# A helical minibinder on a BlaI/MecI/CopY family regulator

The surface covered by the binder had two parts: a largely hydrophobic face on the target's C-terminal helices, and a more polar patch on its N-terminal helices, where acidic and amide side chains lay among leucines and isoleucines. The target was a BlaI/MecI/CopY family transcriptional regulator from Saprospirales, possibly a single domain, and the binder had three helices.

Target sequence: MKVENQEKVPTASELEILQILWQFGPQAVRFVNDEINKIKPGTGYTTTLKIMQNMLDKGFLDRVIQDRNHIYRPSSPQQETQQKLLNEFVDAAYRGSAASLVIQALGHGKTSAEELEEIKKMIRRIEEEKSNSNSN

Starting binder, the initial baseline: DSSSDSSFSRSSILLLIIKLLSALRRFFKKISKNSDSSDSELFFSFDAAVDRLAKNFPPKIREKFYKLALMFFYDLIFEARRQ

This is the structural model for those sequences.
Amino acid sequence: MKVENQEKVPTASELEILQILWQFGPQAVRFVNDEINKIKPGTGYTTTLKIMQNMLDKGFLDRVIQDRNHIYRPSSPQQETQQKLLNEFVDAAYRGSAASLVIQALGHGKTSAEELEEIKKMIRRIEEEKSNSNSN
Amino acid sequence: DSSSDSSFSRSSILLLIIKLLSALRRFFKKISKNSDSSDSELFFSFDAAVDRLAKNFPPKIREKFYKLALMFFYDLIFEARRQ
Repeated sequence: MKVENQEKVPTASELEILQILWQFGPQAVRFVNDEINKIKPGTGYTTTLKIMQNMLDKGFLDRVIQDRNHIYRPSSPQQETQQKLLNEFVDAAYRGSAASLVIQALGHGKTSAEELEEIKKMIRRIEEEKSNSNSN
Repeated sequence: DSSSDSSFSRSSILLLIIKLLSALRRFFKKISKNSDSSDSELFFSFDAAVDRLAKNFPPKIREKFYKLALMFFYDLIFEARRQ
């Protein structure tokens, strides 16, 4: 049985490779490295090759041989990986009681006045629910 | 199961995080429209902005935030190429 990547999440570098393959479909290492270099010039071919081979071992990629070329594709769809990353962040913020830090980051992230007001209303509603529960 | 939580439920934190990511996506859209920038110049701007925002979080969760922001950056870049 192949090791599933259900409980593992990609590193930032692995995620960049996955984003390219989700966008362009199955590709060889050279194609992936060329696309990375459009965004991060100076990325070495052997660096990309090593990461993609490790991703095979981790189960993040599948490989097939097509006309003597090794062609890689993601093992999981983009939305599944996105959901895992979101869940990991939410869980970490929840366990660390970091909701106030998220609110603080919203202020620094140029959140519109309308969005900030919506968030304030939601927070007030949550606090009123706690107050009603305690008062009665 | 309403134990006496003092701050926020998990669902409320999820909603706040979604709003943060949506605001970040709009910010990157505005940057990409304001300049005739290459993908590498946009990434430089993205990396600097996200790094600044990540410093609001404890170190142990900064990478998790960065990875989510990175997914939105790539979505934006590839969407712009199709347009």

Every structure here, and every gain, loss or tie, was estimated by computation rather than measured.

## The hydrophobic face

The first candidate put phenylalanine in place of the binder's Leu16, tyrosine in place of Phe43 and arginine in place of Leu68. On the target, Leu16 had touched Ile103; Phe43, Ile39 and Lys40; and Leu68, Leu85, Leu86 and Phe89. The combination was computed to be strongly unfavorable, and no reliable binding arrangement emerged. Burying arginine among hydrophobic side chains was a plausible cause, though the three effects could not be separated.

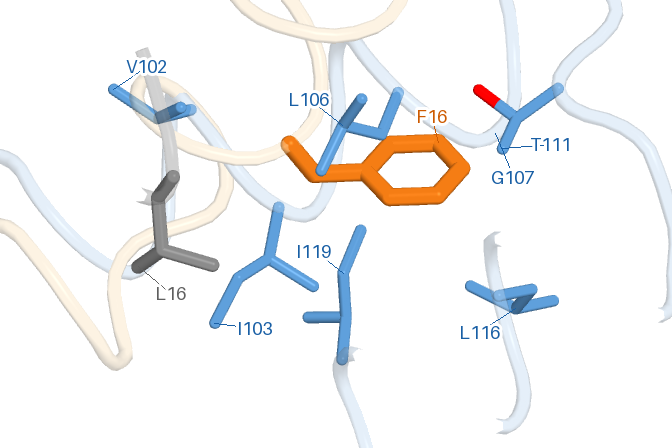
Phenylalanine (orange) in place of Leu16 (gray), laid onto the earlier pose near target residues (blue) including Ile103 and Leu106. Each close-up shows one of several predicted models, with close polar atoms joined by dashes; the text counts only contacts that most of the models share.

Phenylalanine was next tried in place of binder Leu14, which lay against the target's Leu86 and Val90. The candidate performed on a par with the baseline, which was retained. The ring met the same two residues, suggesting room for either hydrophobic shape.

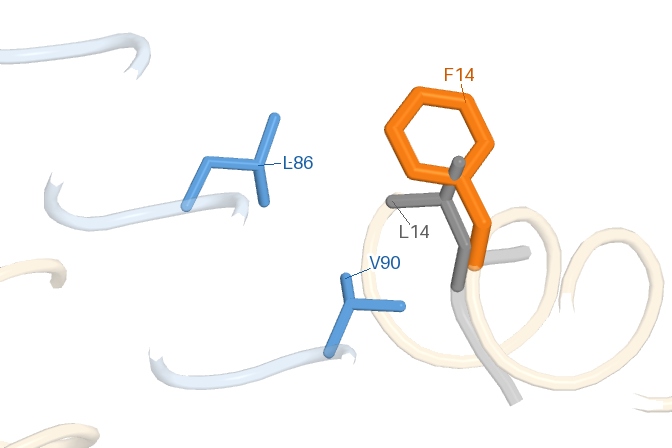
Phenylalanine in place of Leu14, with target Leu86 and Val90.

## The polar patch and the margins

On binder helix 3, Tyr74 hydrogen-bonded to the target's Glu16 and rested against Gln19 and Ile39. Arginine in its place underperformed severely in silico. It kept Gln19 and Ile39 but lost Glu16, forming no salt bridge despite the opposite charges. A charged group probably substituted poorly for the ring's broad packing surface.

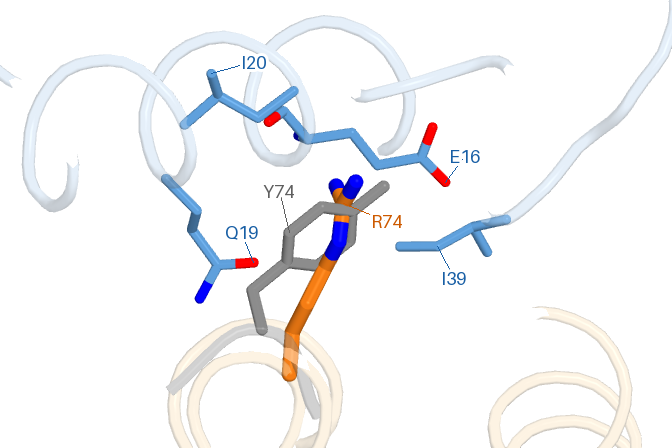
Arginine in place of Tyr74, with target Glu16, Gln19, Ile20 and Ile39.

Isoleucine went in place of the binder's Leu15, which had no persistent partner on the target. The computed effect was neutral, so leucine stayed. Isoleucine reached target Met122, but this contact evidently added little.

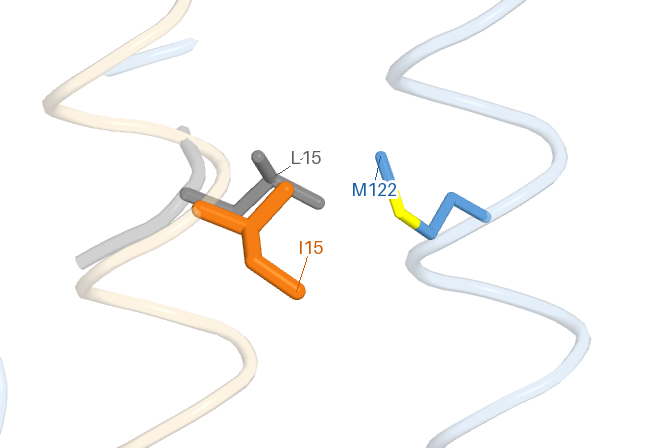
Isoleucine in place of binder Leu15, with target Met122.

Another candidate had serine in place of binder Tyr74, the residue spanning target Glu16, Gln19 and Ile39. This was computed to be highly unfavorable. Serine touched only Gln19. Although it offered a hydroxyl, it was presumably too short to fill the site.

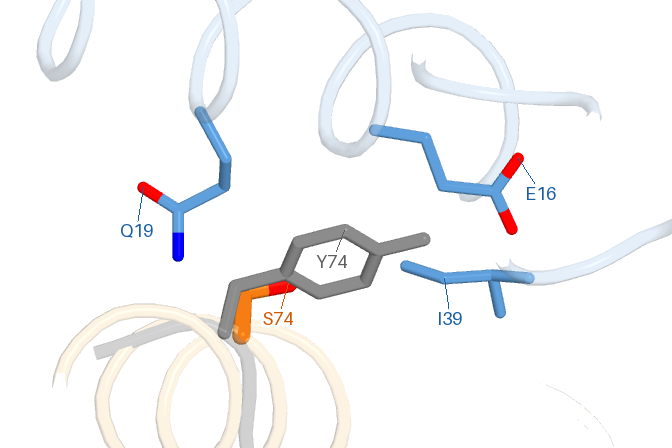
Serine in place of Tyr74, with target Glu16, Gln19 and Ile39.

Asparagine in place of binder Glu63, a residue without steady target contacts, made no appreciable computed difference and was not adopted. Asparagine was equally unengaged, which probably explained why losing the charge mattered so little.

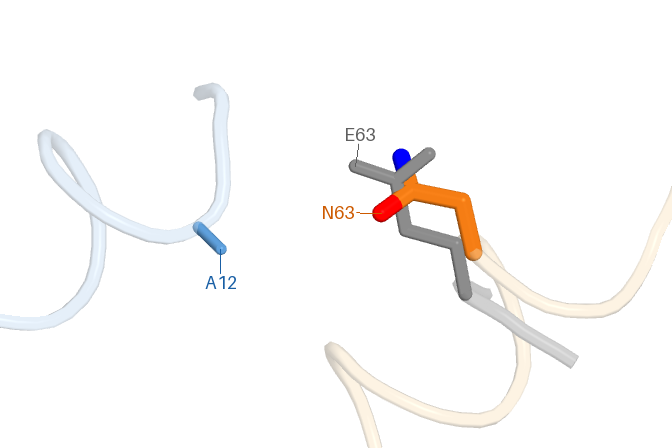
Asparagine in place of Glu63, with target Ala12.

## Around the target's Phe89

Binder Lys64 lay against the target's Glu88, Phe89 and Ala92. With leucine in its place, the candidate outperformed the baseline in silico and became the new baseline. Leucine kept Glu88 and Phe89 and gave up Ala92, while binder Ile61 gained target Ala93. The lysine had made no salt bridge to Glu88, so it had apparently served as a packing group, a role better suited to an uncharged hydrocarbon.

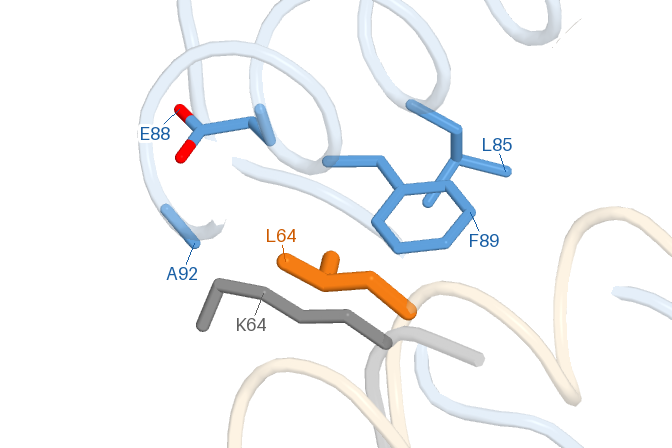
Leucine in place of Lys64, with target Leu85, Glu88, Phe89 and Ala92.

On this background, phenylalanine was again put in place of binder Leu14, still adjoining target Leu86 and Val90. The result was computed to be neutral, and Leu14 remained. The ring kept both partners, and its extra bulk brought no evident benefit.

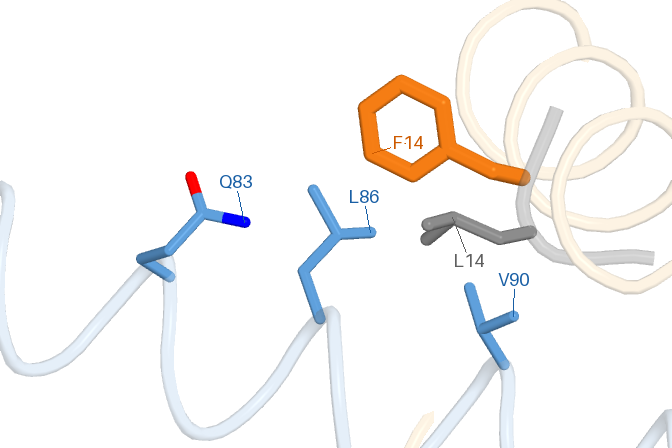
Phenylalanine in place of Leu14, with target Gln83, Leu86 and Val90.

Glutamine was tried in place of binder Lys67, which hydrogen-bonded to the backbone of target Pro10 and touched Thr11, Leu15 and Leu85. The candidate matched the baseline in silico without displacing it. Glutamine preserved all these contacts except Thr11, implying that a long hydrogen-bond donor sufficed, charged or not.

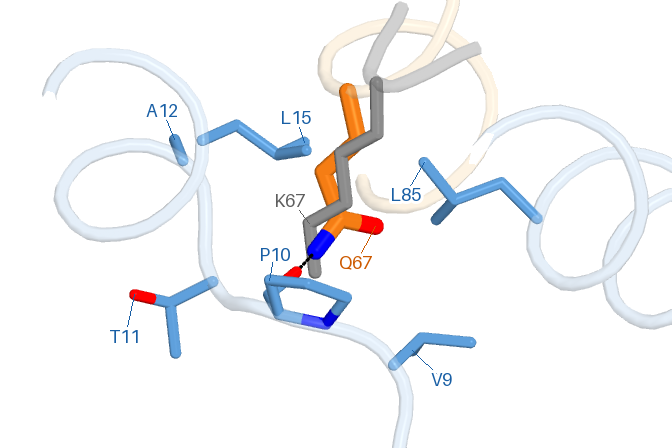
Glutamine in place of Lys67, with target Pro10, Thr11, Leu15 and Leu85.

The next candidate combined glycine in place of binder Arg10, glutamate in place of Arg52 and valine in place of Leu68. Arg10 had packed against target Val90 and Tyr94 and formed a salt bridge with Asp91. Arg52 had no regular partner, and Leu68 had covered target Leu85, Leu86 and Phe89. The set was computed to be unfavorable. Gly10 only grazed Tyr94, Glu52 brushed target His108, and Val68 retained just Phe89. Thinner packing or glycine's weak helix propensity could have been responsible, but no substitution was isolated.

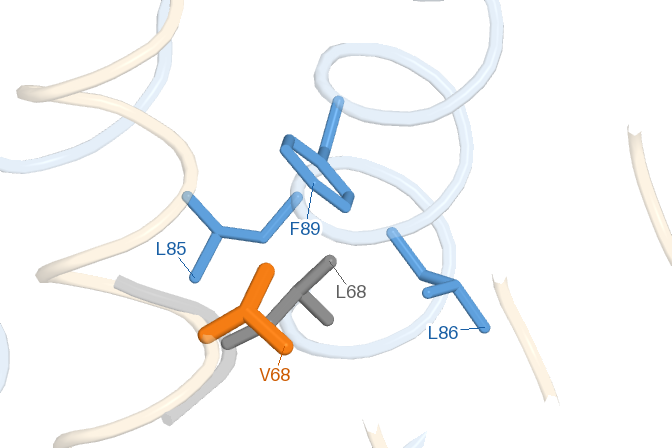
Valine in place of Leu68, with the old binder laid onto the new pose beside target Leu85, Leu86 and Phe89.

## The far end of helix 3

Binder Phe78 sat against the target's Ile20, Gln23 and Phe24. Arginine in its place underperformed by a wide margin in silico. Only the contact with Gln23 survived. The loss of both hydrophobic partners suggested that this spot needed a nonpolar surface, despite its polar surroundings.

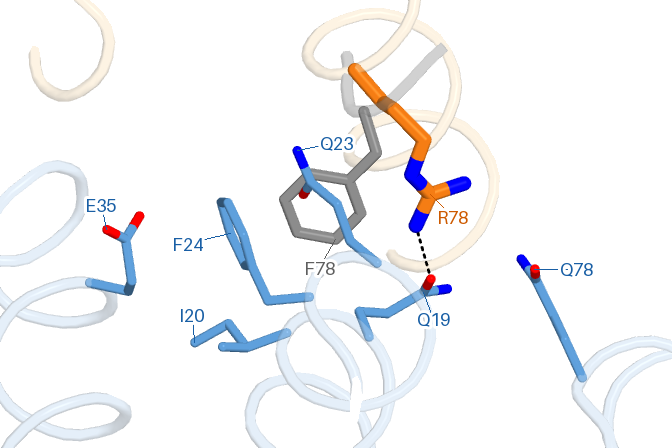
Arginine in place of Phe78, with target Ile20, Gln23 and Phe24.

Phenylalanine went in place of binder Met71, which touched target Leu15, Gln19, Trp22 and Gln82 and made a backbone hydrogen bond to Gln19. The computed outcome was a tie, and methionine was kept. The ring added target Gln78 and Leu85, but the hydrogen bonds from binder Tyr74 to Glu16 and from binder Asp75 to Gln78 disappeared. Wider packing may have been offset by disturbed neighbors.

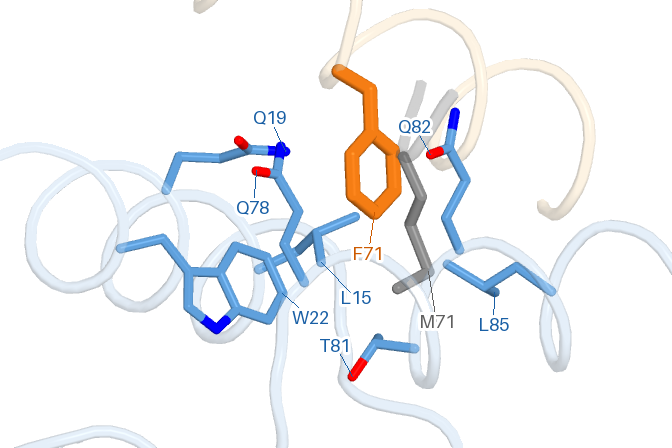
Phenylalanine in place of Met71, with target Leu15, Gln19, Trp22, Gln78, Gln82 and Leu85.

Three binder substitutions then came together: asparagine in place of Asp1, valine in place of Leu53 and methionine in place of Tyr74. Asp1 had no lasting contact, Leu53 skimmed target Ala105, and Tyr74 engaged target Glu16, Gln19 and Ile39. The candidate was computed to be equivalent to the baseline, which stood. Asn1 and Val53 behaved like their predecessors. Met74 made no hydrogen bond but packed against all three of tyrosine's partners and Ile20. Taken with arginine and serine, this suggested that uncharged bulk mattered more than the hydroxyl, although the accompanying changes left some doubt.

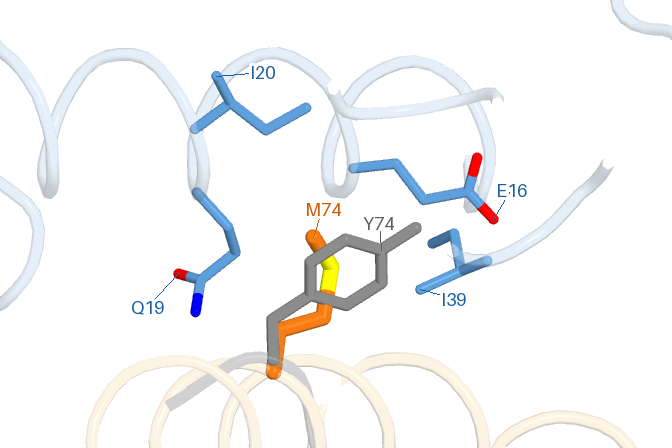
Methionine in place of Tyr74, with the old binder laid onto the new pose beside target Glu16, Gln19, Ile20 and Ile39.

## Both flanks of the interface

A further candidate carried glutamine in place of binder Arg10, arginine in place of Phe43 and leucine in place of Ile61. On the target, Arg10 had engaged Val90, Asp91 and Tyr94; Phe43, Ile39 and Lys40; and Ile61, Phe89, Ala92 and Ala93. The combination was computed to be favorable, and all three were carried into the baseline.

Gln10 kept Val90 and Tyr94 without the salt bridge, and Leu61 kept its predecessor's partners. Arg43 packed against Ile39 and formed a salt bridge with target Glu16, despite lying near the like-charged Lys40. The binder also shifted, with helix 1 gaining target Leu86 and losing contacts with Ala99 and Ile103. The new ion pair or the resettled helix could have helped, but credit belonged only to the set.

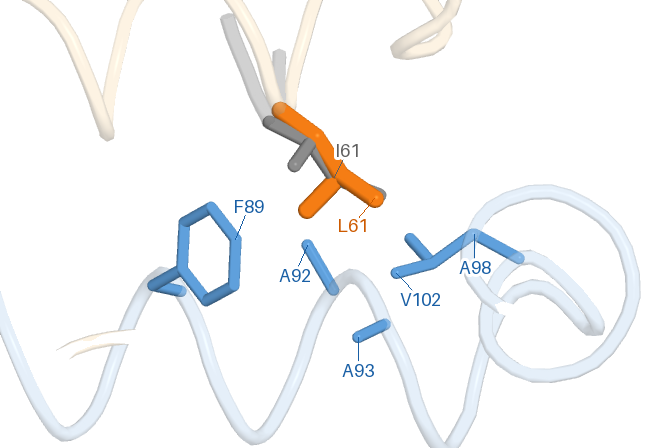
Leucine in place of Ile61, with the old binder laid onto the new pose beside target Phe89, Ala92 and Ala93.

Glutamate was then put in place of binder Arg43, the neighbor of target Glu16, Ile39 and Lys40. The candidate underperformed heavily in silico. Glu43 touched Ile39 and Lys40 but formed no salt bridge, and the binder moved again. The charge of Glu16 appeared to matter more here than that of Lys40: an acid forfeited the ion pair and may have been repelled.

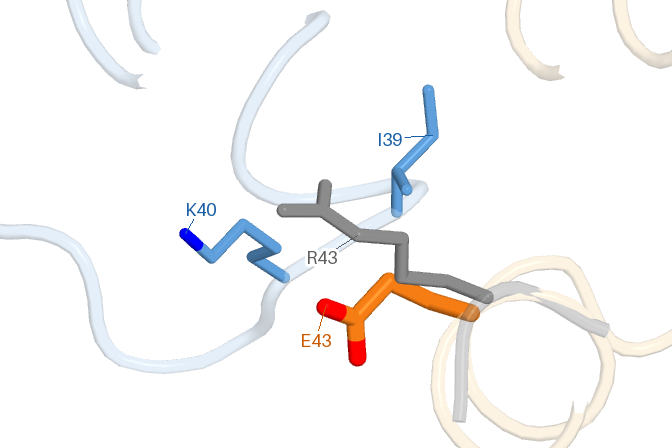
Glutamate in place of Arg43, with the old binder laid onto the new pose beside target Ile39 and Lys40.

Tyrosine in place of binder Phe73, which rested on target Ile39, was computed to be unfavorable. Tyrosine kept that contact, while binder Ser40 lost it and helix 1 exchanged several partners. The hydroxyl may have been awkward to accommodate, but the local contacts offered no clear explanation.

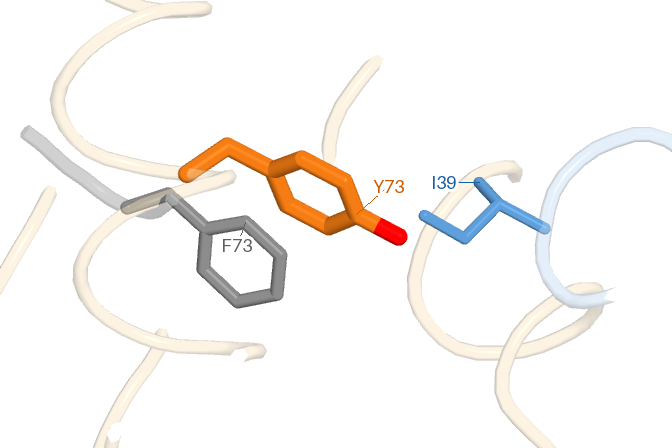
Tyrosine in place of Phe73, with target Ile39.

## The interface as a whole

The best design differed from the start by Gln10, Arg43, Leu61 and Leu64. It outperformed the starting binder in silico, with a confidently predicted interface.

Final binder: DSSSDSSFSQSSILLLIIKLLSALRRFFKKISKNSDSSDSELRFSFDAAVDRLAKNFPPKLRELFYKLALMFFYDLIFEARRQ

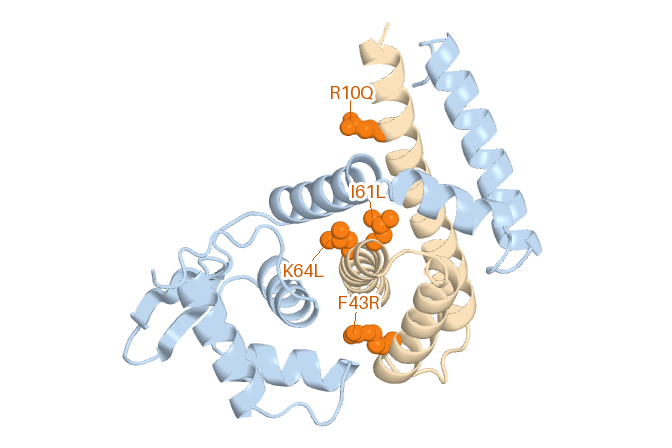
The final complex, with the target in pale blue, the binder in pale orange and the side chains that differ from the start as orange spheres.

On the hydrophobic face, the predictions favored nonpolar binder residues around target Leu85, Leu86 and Phe89. Leucine was preferred to lysine at binder position 64, supported by the packing of positions 13, 17, 57, 61, 65 and 68. Both candidates that replaced Leu68, with a charged or a smaller residue, fared worse, though each carried other changes.

At the polar patch, the predictions favored a large uncharged side chain at binder position 74, phenylalanine at 73 and 78, and arginine over glutamate at 43, within reach of target Glu16. Positions 14 and 71 tolerated an aromatic ring, and 67 accepted either long hydrogen-bond donor. The substitutions to avoid were arginine at 74 or 78, serine at 74, glutamate at 43 and tyrosine at 73.